Client: The target is a bacterial molybdenum cofactor carrier. What chemical problem does this site pose?

Consultant: Its mostly helical surface mixes tyrosines and leucines with arginines and a glutamate, so a binder must cover greasy patches while accommodating the charges beside them. The binding effects we discuss, like the structures, come from computation rather than measurement.

Client: Here is the target: MLKKIMSGGQTGVDRAALDAAIAAGLAHGGWCPKGRLSEDGMVPSYYLLDETPRSGYLQRTAWNVRDSDGTLIIARRGLSGGSRYTRECALYAARPVMIVQPEDRDVSSAIYGWIVRHGLATLNVAGPRASSDPDIYAEARSIVEAFIGCDRRNTPEGF

And the starting 65-residue minibinder: MVFDDEDERLAERWVDGAPVSPEEFDRVARWTLYDLQPPAESQLSPEAFERKAAKFKELVRALRR

Folding the sequences together gives this model.
Amino acid sequence: MLKKIMSGGQTGVDRAALDAAIAAGLAHGGWCPKGRLSEDGMVPSYYLLDETPRSGYLQRTAWNVRDSDGTLIIARRGLSGGSRYTRECALYAARPVMIVQPEDRDVSSAIYGWIVRHGLATLNVAGPRASSDPDIYAEARSIVEAFIGCDRRNTPEGF
Amino acid sequence: MVFDDEDERLAERWVDGAPVSPEEFDRVARWTLYDLQPPAESQLSPEAFERKAAKFKELVRALRR
């Protein structure tokens, strides 16, 4: 069962995943660049992220892949930039990676099935930053909240 | 084998879509391997490390074609 969401703390998909986890009472974490750098300034301290030794985004990207059980990429278009690099890191590391588009039908159910099939406990979530796709935060947050909800309904709790 | 700030800038330009020479791509691939390896696995033989670097480059070429 899913126990933790990780991301790099960047705007867009990264932030949406952390916000969804916090709202659901799920553990969250991840690596962010030295200085807690993101395009909207310092990542707020209530996100429980650790800093990589380097201030660039590539190291924290690679470490989030390395330190998770699998990687979900939410992207509207073909992969480029950091999202493409994330996929390359995951495939090279032979870690499960799933790429979805926000408009995919039944996307949260598909993600949940993938999480269960691979037995993922710690999930890295990646995708474009808000400046690259202004609508992606809200869509990613809705998707992540929904598949966390699937996991909770299928996990014995309260008994 | 120490990777520095210039290596990181090169890798970031490459990720952002800038063209790189074959030598530059080799440096980027090796830098990525250093970041992904757990500390205990970082002591691969030189021959094993070269095979891993070649595999990474082939994977990236296939994915970015």

The first step is G17→L, at a binder loop glycine with no stable target contact. What happens?

Consultant: Predicted affinity falls sharply, and no reliable binding pose emerges. Contacts don't explain this; the loop may need a backbone shape that glycine adopts more easily.

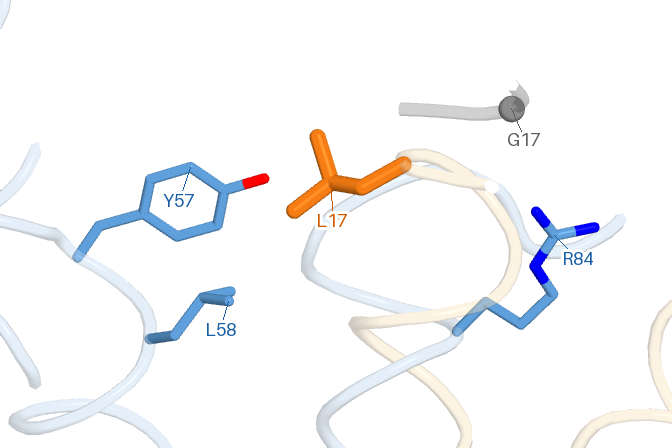
G17→L overlaid on the earlier pose near target Y57, L58 and R84, with the old residue gray, the new orange and the target blue. Each close-up shows one of several predicted models, with close polar atoms joined by dashes; the description keeps to bonds found in a majority of the models.

Client: Next, T32→D + L33→W in helix 2. Binder T32 hydrogen-bonds to and rests against target Y85, while L33 touches target Y92.

Consultant: The modelled interaction gets much weaker, leaving the pose uncertain. A charge against one ring or extra bulk against the other could be responsible.

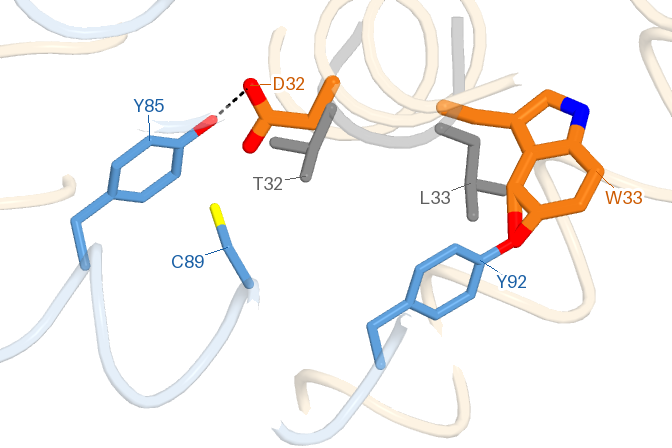
T32→D + L33→W with target Y85, C89 and Y92.

Client: And D4→E + L36→K? Binder D4, in a loop, grazes target R54; L36, in helix 2, nestles against target A62 and C89.

Consultant: That is expected to be a far weaker binder, with no dependable placement. I suspect lysine's charge on a nonpolar patch, though the substitutions aren't separated.

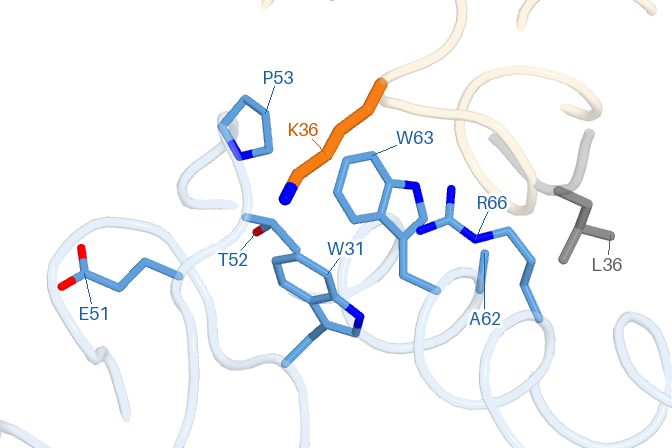
L36→K overlaid on the earlier pose near target A62, W63 and R66.

Client: What about L36→W alone, keeping a hydrophobic residue against target A62 and C89?

Consultant: It underperforms badly in silico and finds no convincing pose. The space that holds leucine is probably too tight for tryptophan.

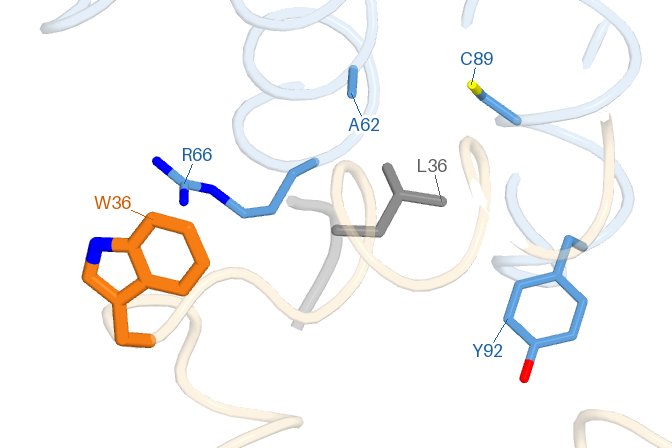
L36→W overlaid on the earlier pose near target A62, R66, C89 and Y92.

Client: Now L33→P, replacing the leucine that leans on target Y92.

Consultant: Predicted affinity drops steeply, and the complex becomes uncertain. Proline lacks the backbone hydrogen a helix uses for bonding, so it may distort helix 2.

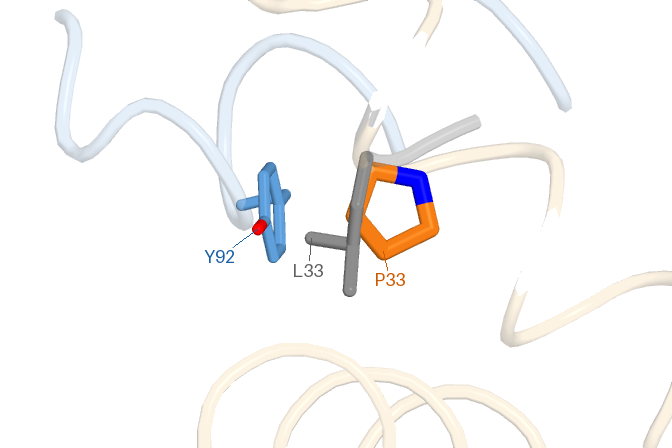
L33→P beside target Y92.

Client: In helix 3, binder K52 makes a backbone hydrogen bond with target Y92, and F56 lies against that tyrosine. How does K52→R + F56→L fare?

Consultant: The modelled interaction gets far weaker, without a trustworthy pose. Losing ring-to-ring packing is a plausible cause, but arginine may share the blame.

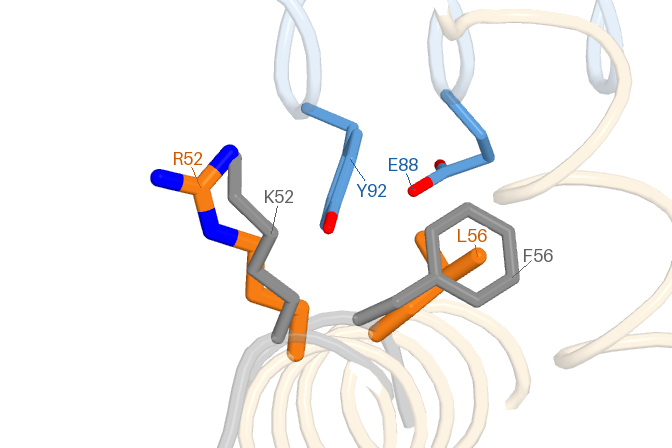
K52→R + F56→L with target E88 and Y92.

Client: Then D4→Y + D16→L? Binder D4 only brushes target R54, while D16, in helix 1, hydrogen-bonds to target Y57.

Consultant: Predicted affinity is about unchanged, so we keep the starting design. Neither new residue holds a contact. Binder E12 stops packing against target Y57, while L36 reaches target Y92. The D16 hydrogen bond seems dispensable, or its loss is offset.

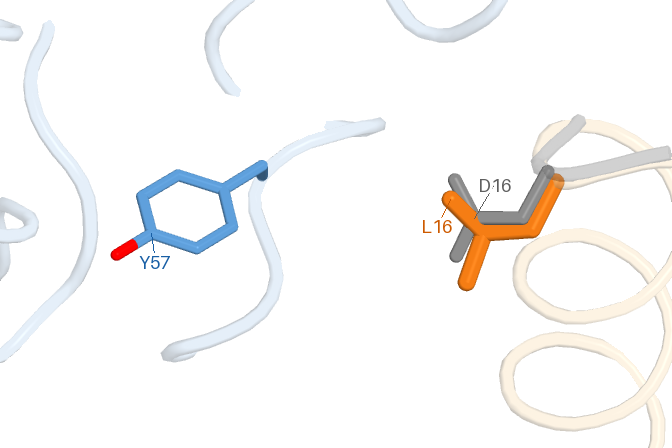
D16→L beside target Y57.

Client: Consider E8→D + L33→F. Binder E8, in helix 1, lies along target R54 and forms a salt bridge with it; L33 meets target Y92.

Consultant: This is expected to be a weaker binder. D8 keeps the bridge and touches target G56, F33 still meets Y92, and binder D35 gains a bridge to R54. However, binder D5 loses its own R54 bridge, E12 its packing with target Y57, and D16 its hydrogen bond there. Either substitution might be unsettling helix 1.

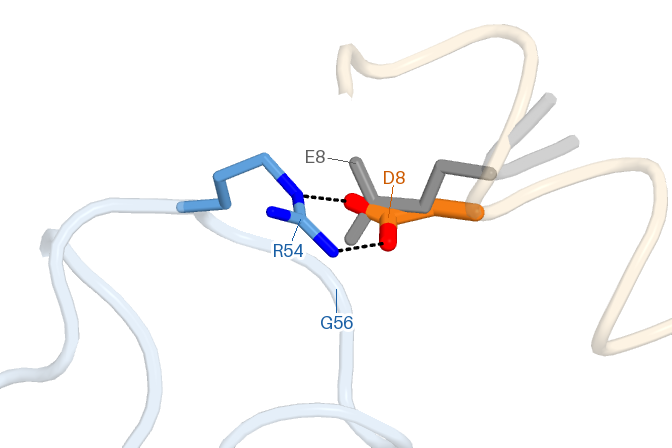
E8→D with target R54 and G56.

Client: What does T32→F do, replacing the threonine that hydrogen-bonds to target Y85?

Consultant: It performs about the same in silico and isn't kept. Phenylalanine gives up that bond but contacts both target Y85 and Y92. Binder W14 loses Y85, and K52 loses its backbone bond with Y92, so gains and losses plausibly cancel.

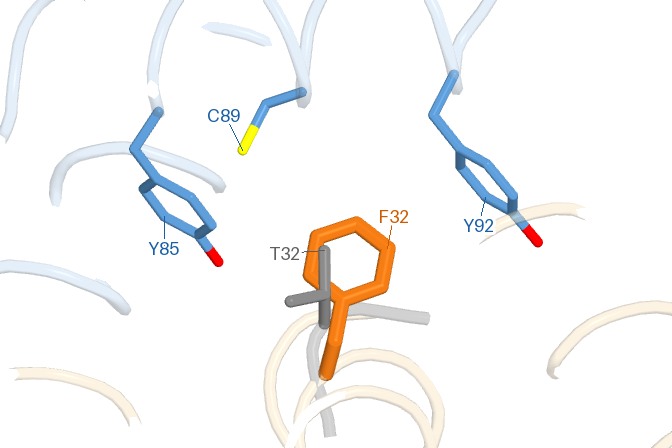
T32→F with target Y85, C89 and Y92.

Client: And Q37→D + K52→M? Binder Q37, in a loop, skims target R66; K52 has that backbone bond with target Y92.

Consultant: Predicted affinity falls a long way, and no pose can be trusted. The earlier contacts offer little explanation, and neither substitution can be singled out.

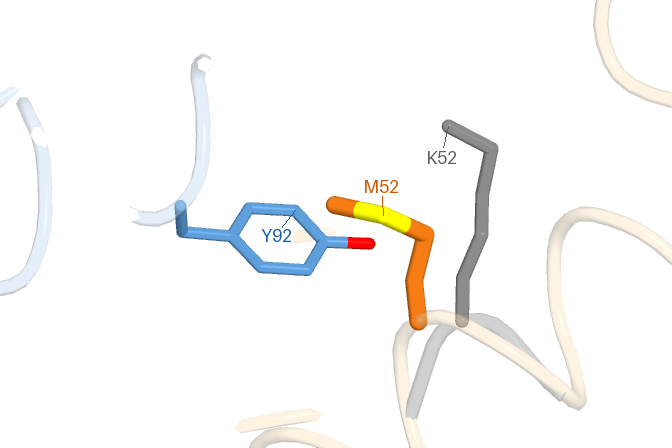
K52→M overlaid on the earlier pose beside target Y92.

Client: Suppose we take E8→W alone, at the glutamate paired with target R54.

Consultant: The modelled interaction gets much weaker, with no settled arrangement. Tryptophan cannot form the salt bridge, and its bulk may crowd this polar edge.

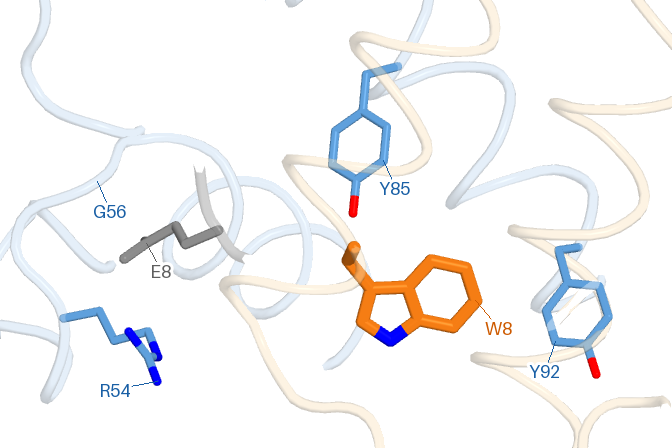
E8→W overlaid on the earlier pose, with target R54, G56, Y85 and Y92.

Client: How about D4→S + L36→E, changing the slight contact with target R54 and the packing against target A62 and C89?

Consultant: It underperforms heavily in silico, again without a credible pose. Position 4 tolerated tyrosine in an earlier pair, so burying a charge at 36 is the likelier cause.

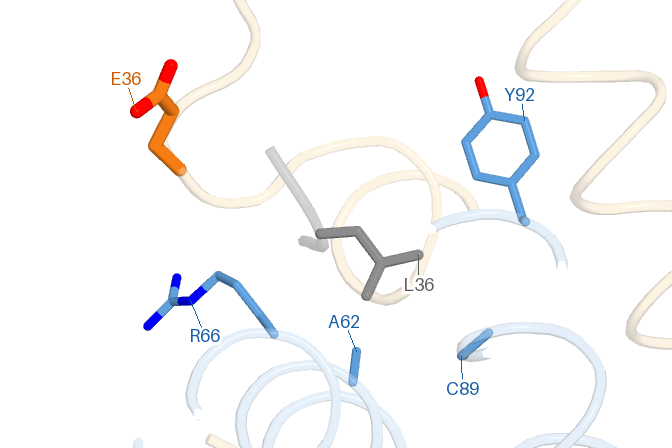
L36→E overlaid on the earlier pose near target A62, R66, C89 and Y92.

Client: Next is D35→Q in helix 2. The aspartate rests against target Q59 and has a backbone hydrogen bond with target W63.

Consultant: Predicted affinity rises, making this the best design so far. Glutamine hydrogen-bonds to both Q59 and W63, probably because it is longer and can donate as well as accept. Binder W31 now touches target Q59, and L36 reaches target V65. Binder E8 trades target R54 for a bond to Q59's backbone, so that salt bridge appears expendable. Binder E12 stops packing against target Y57.

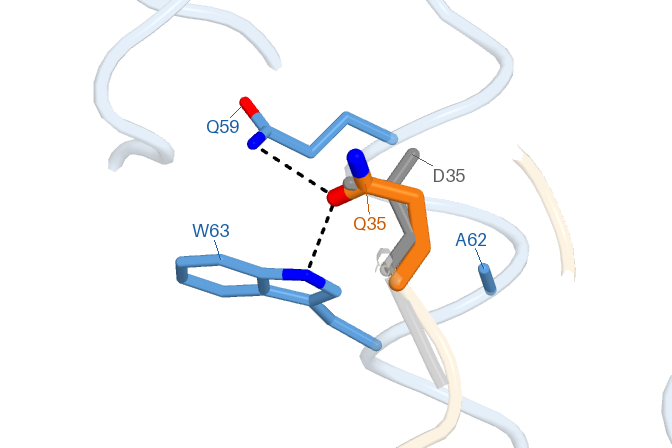
D35→Q with target Q59, A62 and W63.

Client: Building on that, L33→V + P39→A? Binder L33 contacts target Y92, and P39, in a loop, sits against target R66.

Consultant: The modelled interaction gets much stronger, and both substitutions join Q35 in the best design so far. V33 still meets Y92, while A39 has no lasting contact. In helix 3, binder K55 gains packing with Y92 and F56 with target E88, though K52 loses its backbone bond. A smaller side chain or a freer loop may let that helix settle closer; the credit can't be divided.

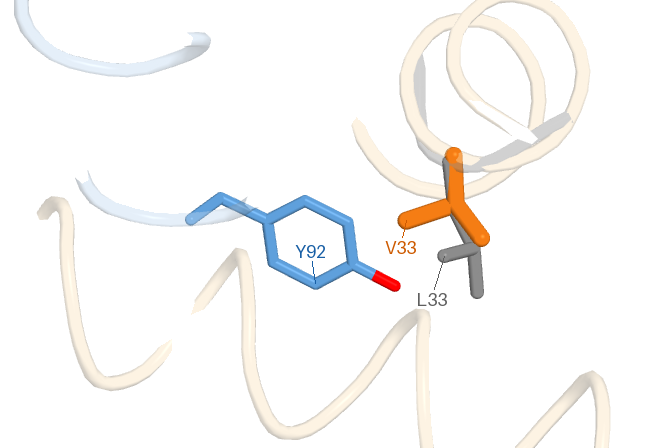
L33→V beside target Y92.

Client: From there, Q37→A + R64→F? Binder Q37 grazes target R66. R64, in helix 3, forms a salt bridge with target E88 but also lies against the like-charged target R84.

Consultant: That underperforms the best design so far in silico. A37 still grazes R66, and F64 keeps the R84 packing without the bridge. Binder V15 gains a backbone bond with R84, while E12 loses its bond to target Y57's backbone. Perhaps the bridge outweighs the repulsion, although position 37 changes too.

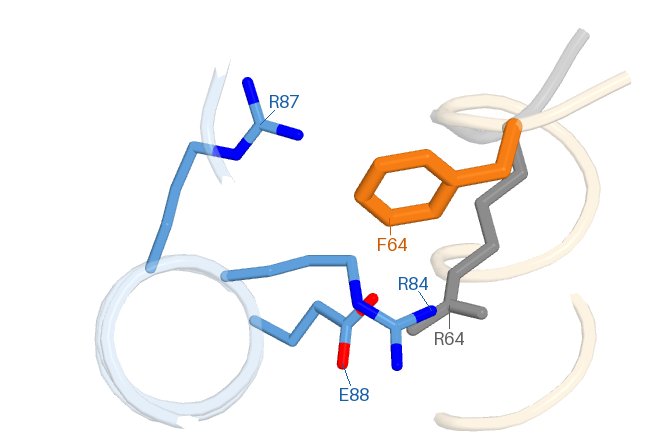
R64→F with target R84, R87 and E88.

Client: And E58→A, at a helix 3 glutamate with no regular target contact?

Consultant: Predicted affinity holds about level, and the substitution isn't adopted. Alanine makes no stable contact either, consistent with a position outside the interface.

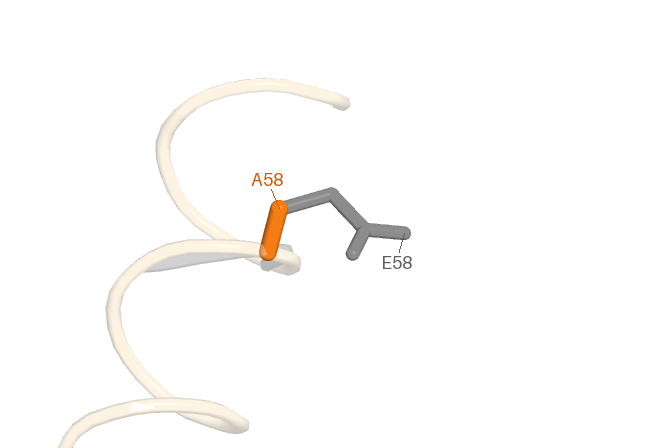
E58→A, with no target residue near enough to draw.

Client: Which design comes out best overall?

Consultant: The one carrying L33→V + D35→Q + P39→A. It has a confidently modelled interface and is expected to be a much stronger binder than the start.

Its sequence is: MVFDDEDERLAERWVDGAPVSPEEFDRVARWTVYQLQPAAESQLSPEAFERKAAKFKELVRALRR

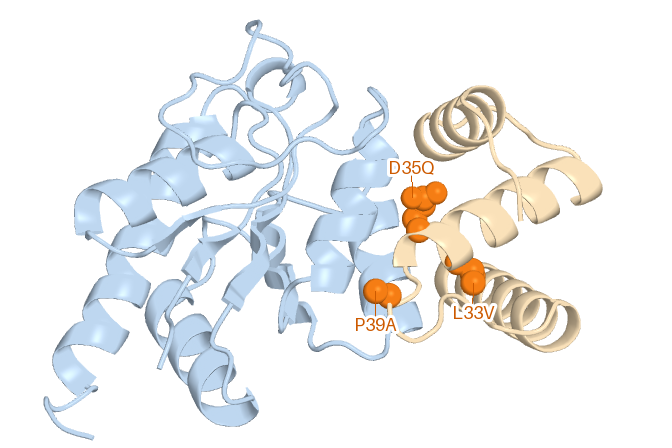
The final complex, with the target pale blue, the binder pale orange and the changed side chains as orange spheres.

Client: So what does this target want from a binder?

Consultant: The predictions favor a closely fitted nonpolar center: binder L36 against target A62, V65, C89 and Y92, with V33, F56 and L59 also around Y92. Binder W14, V15 and W31 cover the patch around target L58 and Y85, though these go untested. Position 32, against Y85, accepts threonine or phenylalanine.

Around that center, they favor glutamine at binder 35 to hydrogen-bond with target Q59 and W63, glutamate at 8 near the backbone of target L58 and Q59, and probably arginine at 64 opposite target E88. Valine at 33 and alanine at 39 are supported as a pair.

They disfavor tryptophan at binder 8 or 36, proline at 33 and leucine in place of G17. Judging from paired substitutions, a charge at 36 is also best avoided.